# Side-chain changes in a minibinder against holo-[acyl-carrier-protein] synthase

The site on holo-[acyl-carrier-protein] synthase from an unclassified Spiroplasma posed a mixed chemical problem. Exposed aromatic rings lay among acidic and basic side chains, so a binder had to cover hydrophobic surface without stranding the neighbouring charges.

Target sequence: MIKSGIDIIQVNRVSLEDSFVRKVLHEEEINMLNLKISVDEKKQFLAGRWAAKEAIFKAQNHTIGYNKFNIKLIDGQLKVESELKVNISLSISHEKEYAVALALVE

Starting minibinder, 63 residues: LLKALLKVLKDPSDKIIVYNYIANKYGPDNIPDISIEQFEEALINAGYRIFGEDFDELLKKAQ

In silico complex, binder last:
Amino acid sequence: MIKSGIDIIQVNRVSLEDSFVRKVLHEEEINMLNLKISVDEKKQFLAGRWAAKEAIFKAQNHTIGYNKFNIKLIDGQLKVESELKVNISLSISHEKEYAVALALVE
Amino acid sequence: LLKALLKVLKDPSDKIIVYNYIANKYGPDNIPDISIEQFEEALINAGYRIFGEDFDELLKKAQ
């Protein structure tokens, strides 16, 4: 049975302070964040990853913290690495003010 | 329970995550009207989002 979750994050709600970033992002995702050039790009990236992890929580209702999920872009597709023993299909969309994520968990 | 939750979730970064949970669940216009029980639930959910399963032990130690 496929379960779904969706979330939306206002881009300007995220913080680029280290303490916030470390609570939301996996170490490999922090490396990706640091490669973004502008503050706007960094905030969009972080908002998208936060939305994605919240969507996964809504779909699976698990007890694994945000920063234990590592979302990778492999061959143009988002892949999710975690301790959660499920297949997660993830889509993230951005615009100027909001990031939206859909998670399908099987 | 509330005092322990606030002791564990004391950082400004924690409050950002708690606020987002409340705004997402209840709507930002309704935040002044949430109950103490709804606030405690938001703190609990934020705690699990931040710390995962470790949150149970952190909360126990704070009580």
């Amino acid at each position: 049975m496929i379960k779904s979750g969706i979330d939306i994050i206002q881009v300007n709600r995220v913080s680029l302070e280290d303490s916030f970033v470390r609570k939301v992002l996996h170490e490999e995702e922090i490396n990706m964040l640091n490669l973004k050039i502008s503050v706007d790009e960094k905030k969009q990236f972080l908002a998208g990853r936060w939305a994605a992890k919240e969507a996964i929580f809504k779909a699976q209702n698990h007890t694994i913290g945000y920063n234990k999920f590592n979302i990778k872009l492999i061959d143009g597709q988002l892949k999710v690495e975690s301790e959660l023993k499920v297949n997660i299909s993830l889509s993230i969309s951005h615009e100027k003010e909001y990031a939206v994520a859909l998670a399908l968990v099987e | 329970l509330l005092k322990a939750l606030l002791k564990v979730l004391k950082d400004p970064s924690d409050k950002i995550i708690v606020y987002n949970y409340i705004a997402n669940k209840y709507g930002p216009d309704n935040i002044p009207d949430i109950s103490i029980e709804q606030f405690e639930e938001a703190l609990i959910n934020a705690g699990y989002r931040i710390f995962g399963e470790d949150f149970d032990e952190l909360l126990k130690k704070a009580q």

All structures and effects on binding described here came from computational prediction, not from laboratory measurement.

## Candidate 1: p.Asp11Leu/p.Asn24His

In the starting design, the binder's loop residue Asp11 formed a salt bridge with target Lys23, and its Asn24, in helix 2, hydrogen-bonded to target Asp7. Predicted binding was greatly reduced, and the complex had no reliable arrangement. Leucine cannot form a salt bridge, but this pair alone could not show which change was responsible.

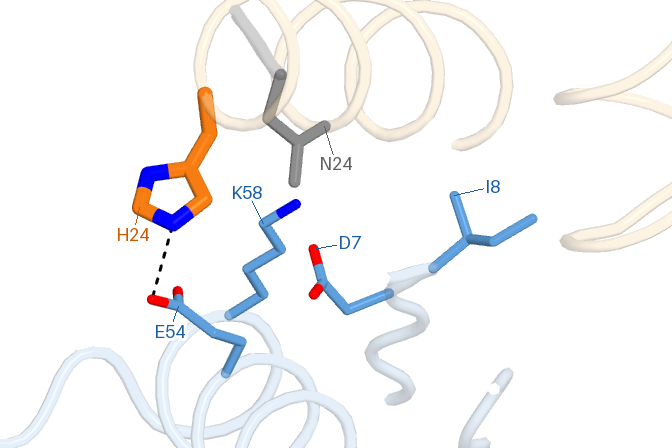
p.Asn24His near target Asp7, Ile8 and Lys58, with the old side chain gray, the new one orange and target residues blue. Throughout, dashed lines are the polar contacts of just the one model drawn; the discussion ignores those that don't recur across predictions.

## Candidate 2: p.Tyr48Phe/p.Arg49Val

In binder helix 4, Tyr48 only grazed target Phe57 and the Thr63–Gly65 loop. Binder Arg49 formed a salt bridge with target Glu54, lay against target Phe57 and Tyr66, and shared a backbone hydrogen bond with the latter. The calculation strongly disfavored the pair and could not place the binder reliably. Valine's lack of charge and reach was a plausible cause.

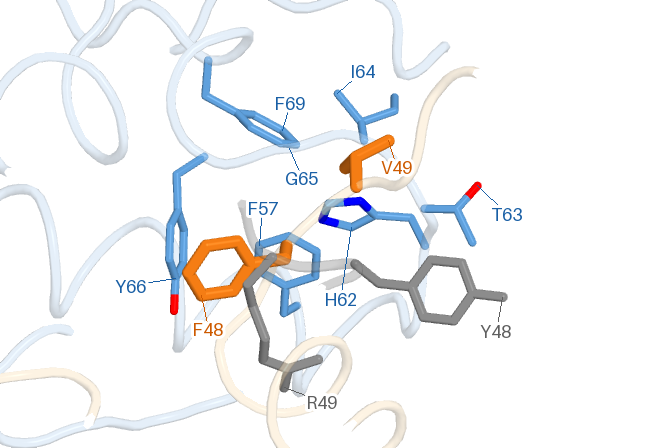
p.Tyr48Phe/p.Arg49Val overlaid on the earlier pose, near target Phe57, Thr63 and Tyr66.

## Candidate 3: p.Tyr48Ser/p.Glu53His

Binder Tyr48 made only glancing contacts, while Glu53, in binder helix 5, bonded backbone to backbone with target Thr63. Predicted binding was essentially unchanged, and neither change was kept. His53 retained that bond and added hydrogen bonds and packing with the same threonine, while binder Asn24 gained a bond to target Lys58. Ser48 remained peripheral, so the ring seemed dispensable in this pairing.

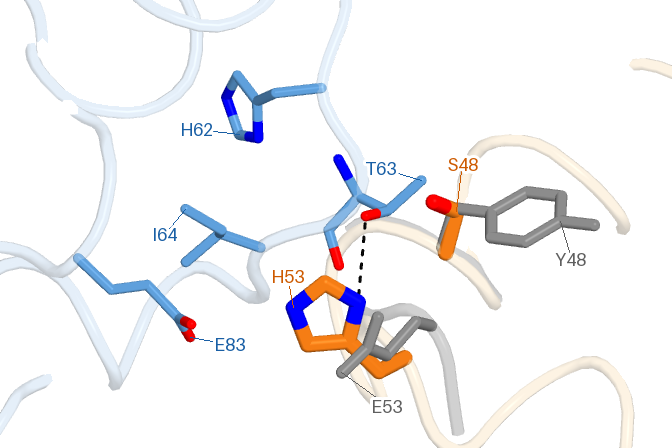
p.Tyr48Ser/p.Glu53His beside target His62, Thr63 and Ile64.

## Candidate 4: p.Asp14Glu/p.Tyr48Ser

Asp14, in binder helix 2, was another salt-bridge partner of target Lys23, and binder Tyr48 sat at the interface edge. The modelled interface deteriorated sharply, leaving no dependable contacts. Because Ser48 had been tolerated alongside His53, suspicion fell on Glu14, whose extra methylene may have misplaced the charge.

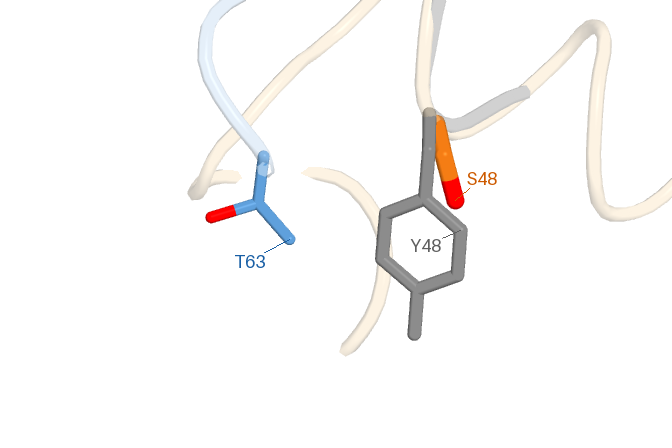
p.Tyr48Ser overlaid on the earlier pose, near target Thr63.

## Candidate 5: p.Asp14Lys/p.Arg49Leu

Binder Asp14 and Arg49 paired with target Lys23 and Glu54, respectively. This candidate was heavily disfavored by the calculation, with no settled binding mode. Both salt bridges were presumably lost, and the new lysine may have repelled target Lys23.

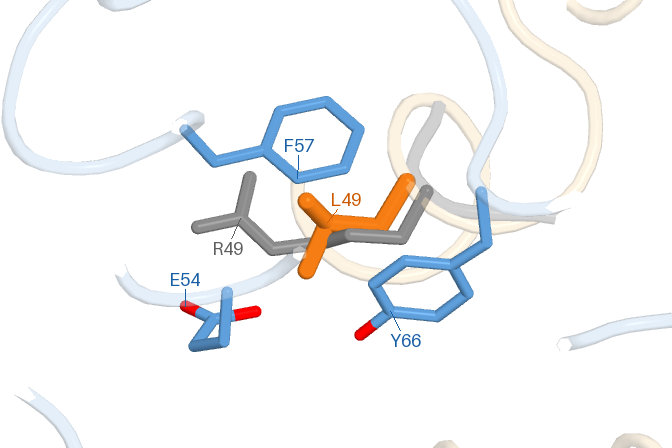
p.Arg49Leu overlaid on the earlier pose, near target Glu54, Phe57 and Tyr66.

## Candidate 6: p.Asn24His

Binder Asn24, the hydrogen-bond partner of target Asp7, was changed alone. Predicted binding was about the same, so the starting design remained the running best. His24 kept that bond, packed against target Ile8 and bonded to its backbone. This tolerance pointed to p.Asp11Leu as the likely problem in candidate 1.

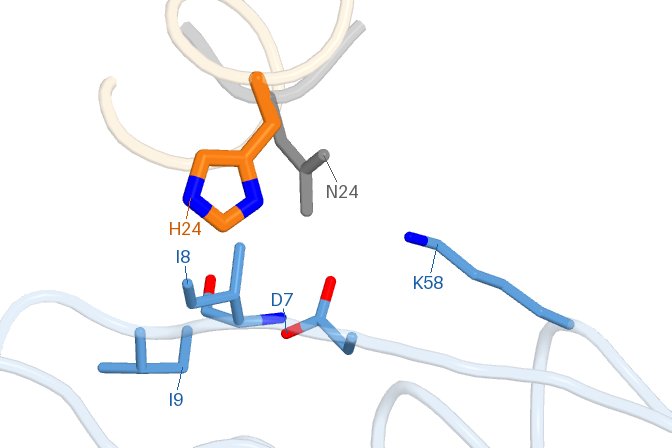
p.Asn24His among target Asp7, Ile8, Ile9 and Lys58.

## Candidate 7: p.Ser13Val/p.Arg49Glu

Ser13, in binder helix 2, rested on target Ser19 and Phe20 and hydrogen-bonded to target Lys23, while binder Arg49 paired with target Glu54. Predicted binding was severely reduced, and the binder's placement became uncertain. Either the missing hydroxyl or an acid facing target Glu54 could have been responsible.

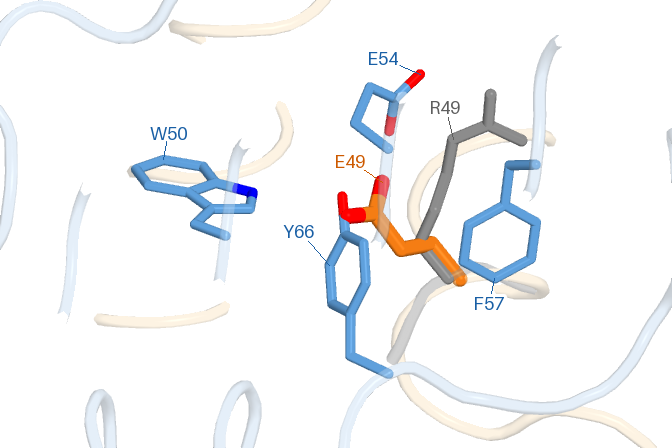
p.Arg49Glu overlaid on the earlier pose, near target Trp50, Glu54, Phe57 and Tyr66.

## Candidate 8: p.Asp14Arg/p.Tyr48Phe

Binder Asp14 countered the charge of target Lys23, and binder Tyr48 skimmed the target's Thr63 loop. The modelled interface deteriorated greatly and lost its defined geometry. Charge reversal beside the lysine seemed a likelier cause than removal of a peripheral hydroxyl, though neither was isolated.

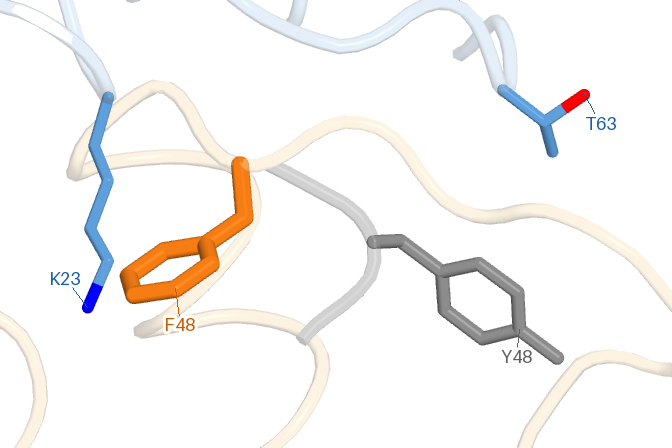
p.Tyr48Phe overlaid on the earlier pose, with target Lys23 and Thr63.

## Candidate 9: p.Asn30Gly

Asn30, in binder helix 3, had no consistent contact with the target. The calculation strongly disfavored glycine and yielded no trustworthy complex. Contacts did not explain this, but glycine's flexibility may have destabilized the helix.

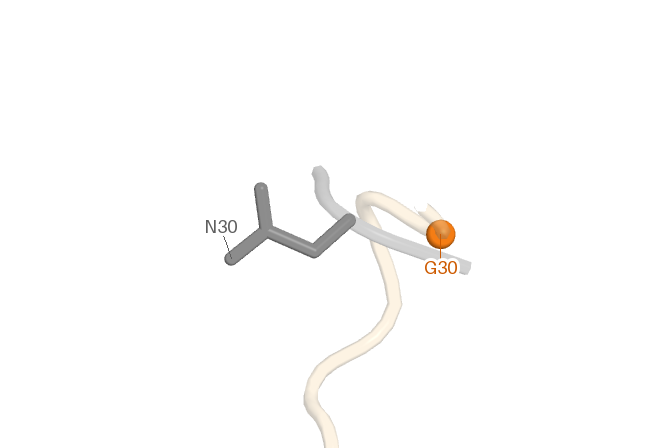
p.Asn30Gly overlaid on the earlier pose, with no target residue close enough to draw.

## Candidate 10: p.Ile16Val/p.Tyr48Phe

Ile16, in binder helix 2, nestled against target Phe20 and Trp50, whereas binder Tyr48 scarcely reached the target. A large reduction in predicted binding followed, without a reliable pose. The shorter valine may have underfilled the aromatic patch, although Phe48 had appeared only in disfavored candidates and could also have contributed.

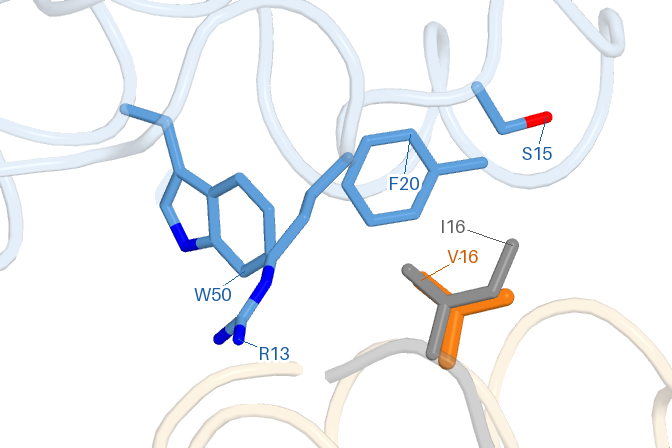
p.Ile16Val beside target Phe20 and Trp50.

## Candidate 11: p.Arg49Tyr

Binder Arg49 lay along target Phe57 and Tyr66 while pairing with target Glu54. With tyrosine there, the modelled interface deteriorated drastically, and no new contacts could be assigned. A neutral ring apparently could not replace a flexible chain ending in a positive charge, even among aromatic neighbours.

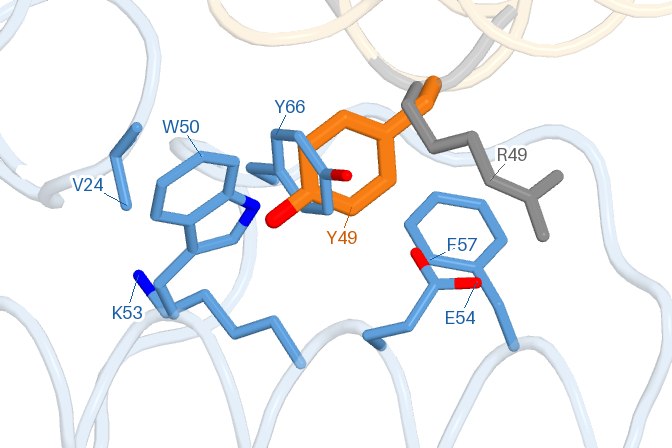
p.Arg49Tyr overlaid on the earlier pose, near target Trp50, Glu54, Phe57 and Tyr66.

## Candidate 12: p.Tyr19Asn/p.Asn20Lys

Tyr19 and Asn20, in binder helix 2, both leaned on target Arg13, and Asn20 also met target Trp50. Predicted binding was much reduced, with no clear docking geometry. Repulsion between Lys20 and the target arginine was one possible reason, and lost tyrosine packing another.

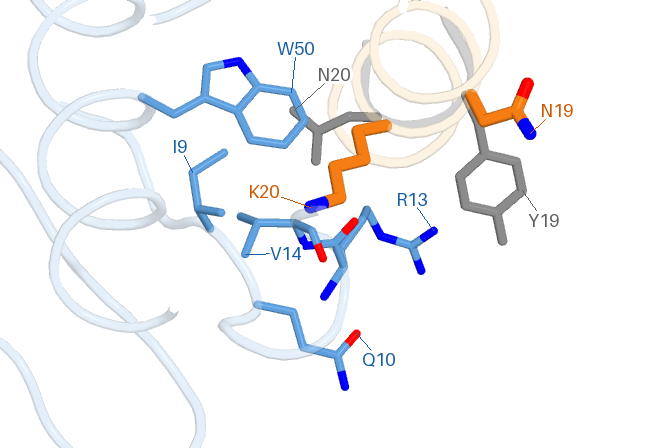
p.Tyr19Asn/p.Asn20Lys overlaid on the earlier pose, near target Ile9, Arg13 and Trp50.

## Candidate 13: p.Arg49Glu

Binder Arg49, the salt-bridge partner of target Glu54, was this time changed to glutamate alone. The calculation strongly disfavored it and left the binder's position unresolved. This change was enough to account for candidate 7, and every replacement tried here was consistent with a need for arginine's charge and reach.

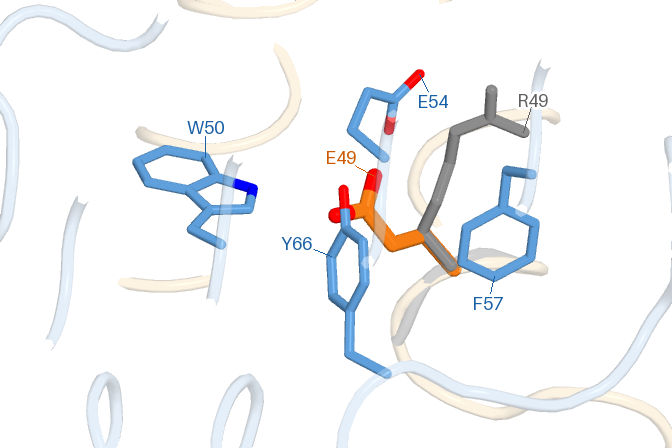
p.Arg49Glu overlaid on the earlier pose, near target Glu54, Phe57 and Tyr66.

## Candidate 14: p.Lys61Glu

Lys61, in binder helix 5, made no lasting target contact. Predicted binding was improved, and this candidate became the running best. Glu61 had no steady partner on the target either, but binder Asn24 gained a hydrogen bond to target Lys58, and binder Tyr48 settled against target Thr63. The effect was presumably indirect, perhaps acting through overall charge or helix positioning.

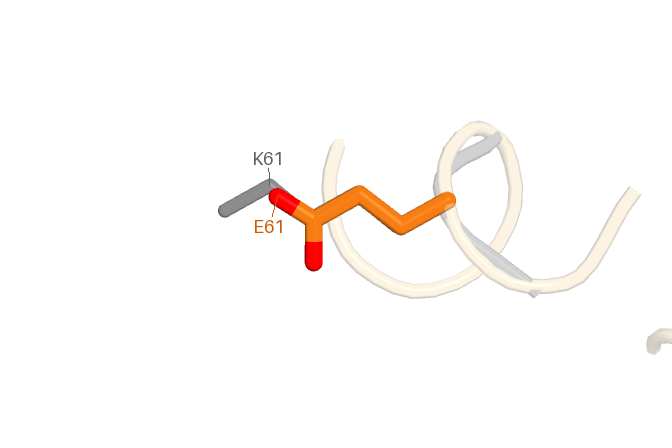
p.Lys61Glu, with no target residue close enough to draw.

## Candidate 15: p.Ile22Leu

Ile22 sat in binder helix 2 without steadily touching the target. Relative to the new running best, predicted binding was effectively unchanged, and the change was dropped. Leu22 likewise stayed out of the interface, suggesting that either hydrophobic isomer fitted.

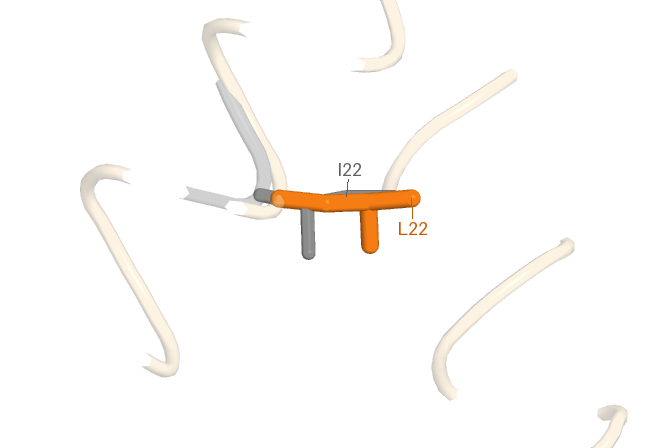
p.Ile22Leu, with no target residue in drawing range.

## Candidate 16: p.Tyr19Glu

Binder Tyr19 rested against target Arg13. The calculation was roughly indifferent to glutamate, which was not kept. Glu19 merely brushed the arginine and formed no salt bridge, while binder Tyr48 lost its packing with target Thr63. The ring at position 19 thus seemed nonessential, making Lys20 the stronger suspect in candidate 12.

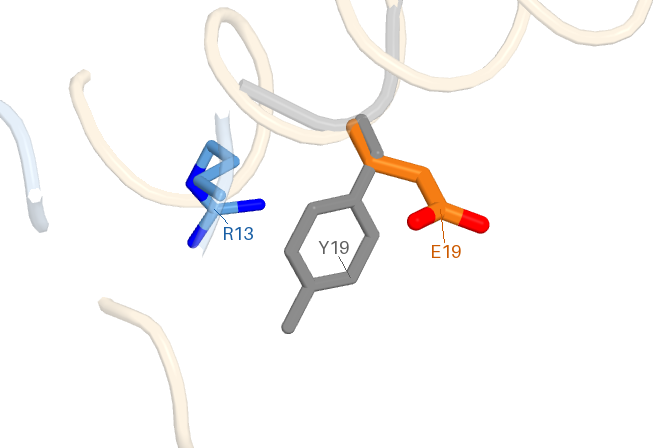
p.Tyr19Glu beside target Arg13.

## Candidate 17: p.Asn20His/p.Asn24Ser

In the running best, binder Asn20 hydrogen-bonded to target Arg13 and packed against it and target Trp50. Binder Asn24 bonded to target Asp7 and Lys58. The modelled interface improved, and both changes were carried forward alongside Glu61. His20 gave up the arginine but kept the tryptophan, hydrogen-bonded to target Asp7, and packed against both that residue and target Ile9. Ser24 preserved both of its predecessor's bonds. The smaller serine may have made room for the imidazole one helical turn away, but their contributions were not separated.

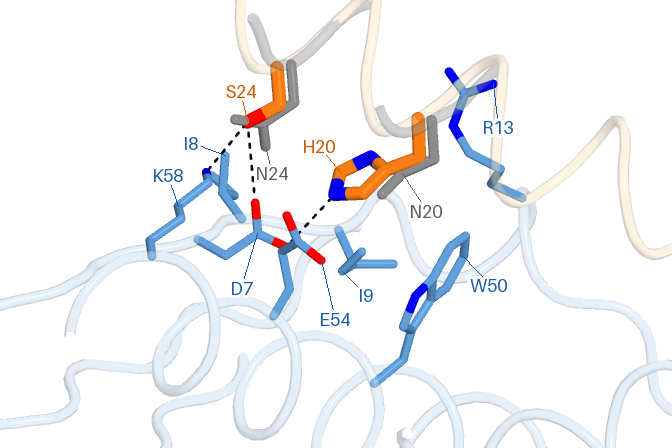
p.Asn20His/p.Asn24Ser among target Asp7, Ile9, Arg13, Trp50 and Lys58.

## Candidate 18: p.Ser13Ile/p.Gly52Tyr

Binder Ser13 touched target Ser19 and Phe20 and bonded to target Lys23, while Gly52, in a binder loop, lightly met the target's Thr63–Gly65 stretch. Predicted binding was sharply reduced, and no credible arrangement emerged. Added bulk at either site, the lost serine hydroxyl or strain in the loop could each have contributed.

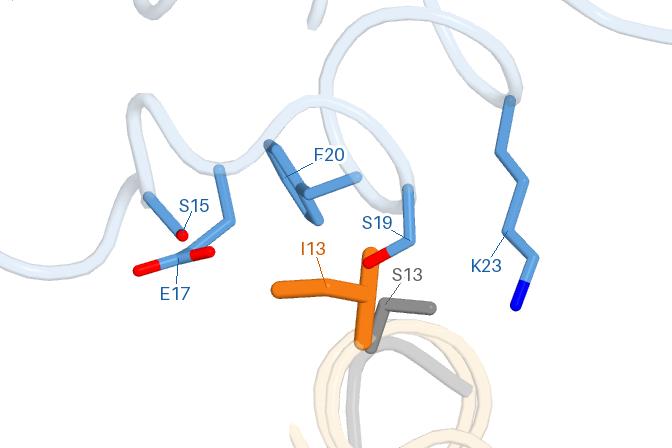
p.Ser13Ile overlaid on the earlier pose, near target Ser19, Phe20 and Lys23.

## Candidate 19: p.Asp33Lys/p.Ala46Val

Neither Asp33, in binder helix 3, nor Ala46, in helix 4, consistently contacted the target. The pair was favored by the calculation and joined the running best. The new residues also lacked steady target contacts, leaving the gain unexplained, although better packing or charge balance within the binder was possible.

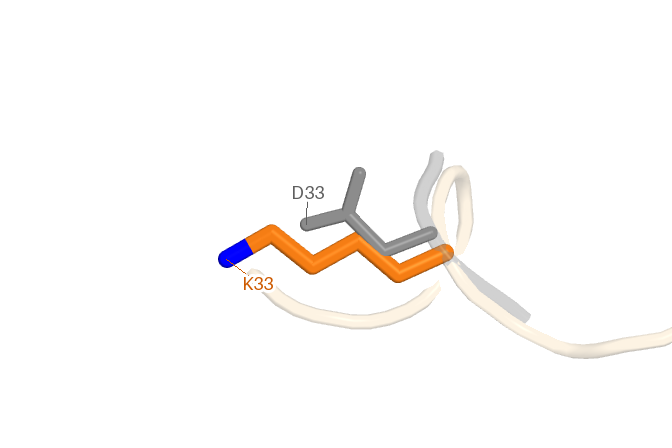
p.Asp33Lys, with no target residue near enough to show.

## The resulting design

The overall best carried p.Asn20His/p.Asn24Ser/p.Asp33Lys/p.Ala46Val/p.Lys61Glu. Its predicted binding was greatly improved over the start, and its interface was modelled with confidence.

Final sequence: LLKALLKVLKDPSDKIIVYHYIASKYGPDNIPKISIEQFEEALINVGYRIFGEDFDELLKEAQ

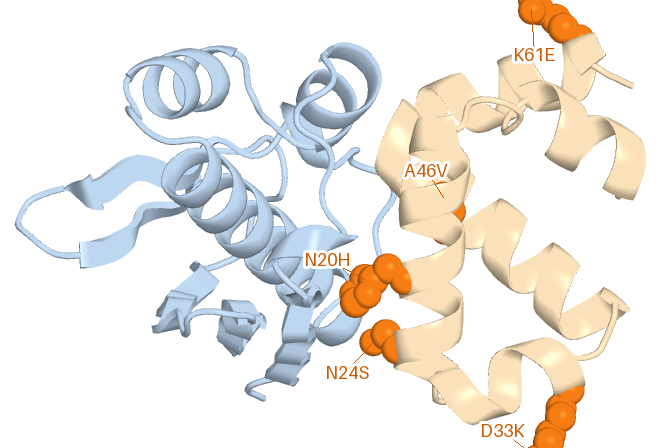
The whole final complex, with the target pale blue, the binder pale orange and side chains differing from the start as orange spheres.

## What this target wants from a binder

The predictions favored arginine at binder position 49, pairing with target Glu54 and lying along target Phe57 and Tyr66. They also favored surrounding target Lys23 with the binder's short polar Asp11, Ser13 and Asp14, although that evidence came from paired changes. The binder's hydrophobic Ile16 and Ile17 covered target Phe20 and Trp50, with Ile17 never varied. Binder His20 and Ser24 were preferred together, supplying hydrogen bonds to the patch around target Asp7 and Lys58.

The calculation disfavored replacing binder Arg49 or putting glycine at helical position 30. It also disfavored combinations that included hydrophobic residues at binder positions 11 or 13, longer or basic ones at 14, valine at 16, lysine at 20, phenylalanine at 48 or tyrosine at 52. Extra contacts alone did not ensure improved predicted binding, whereas binder Glu61 and the Lys33/Val46 pair were favored without steadily touching the target.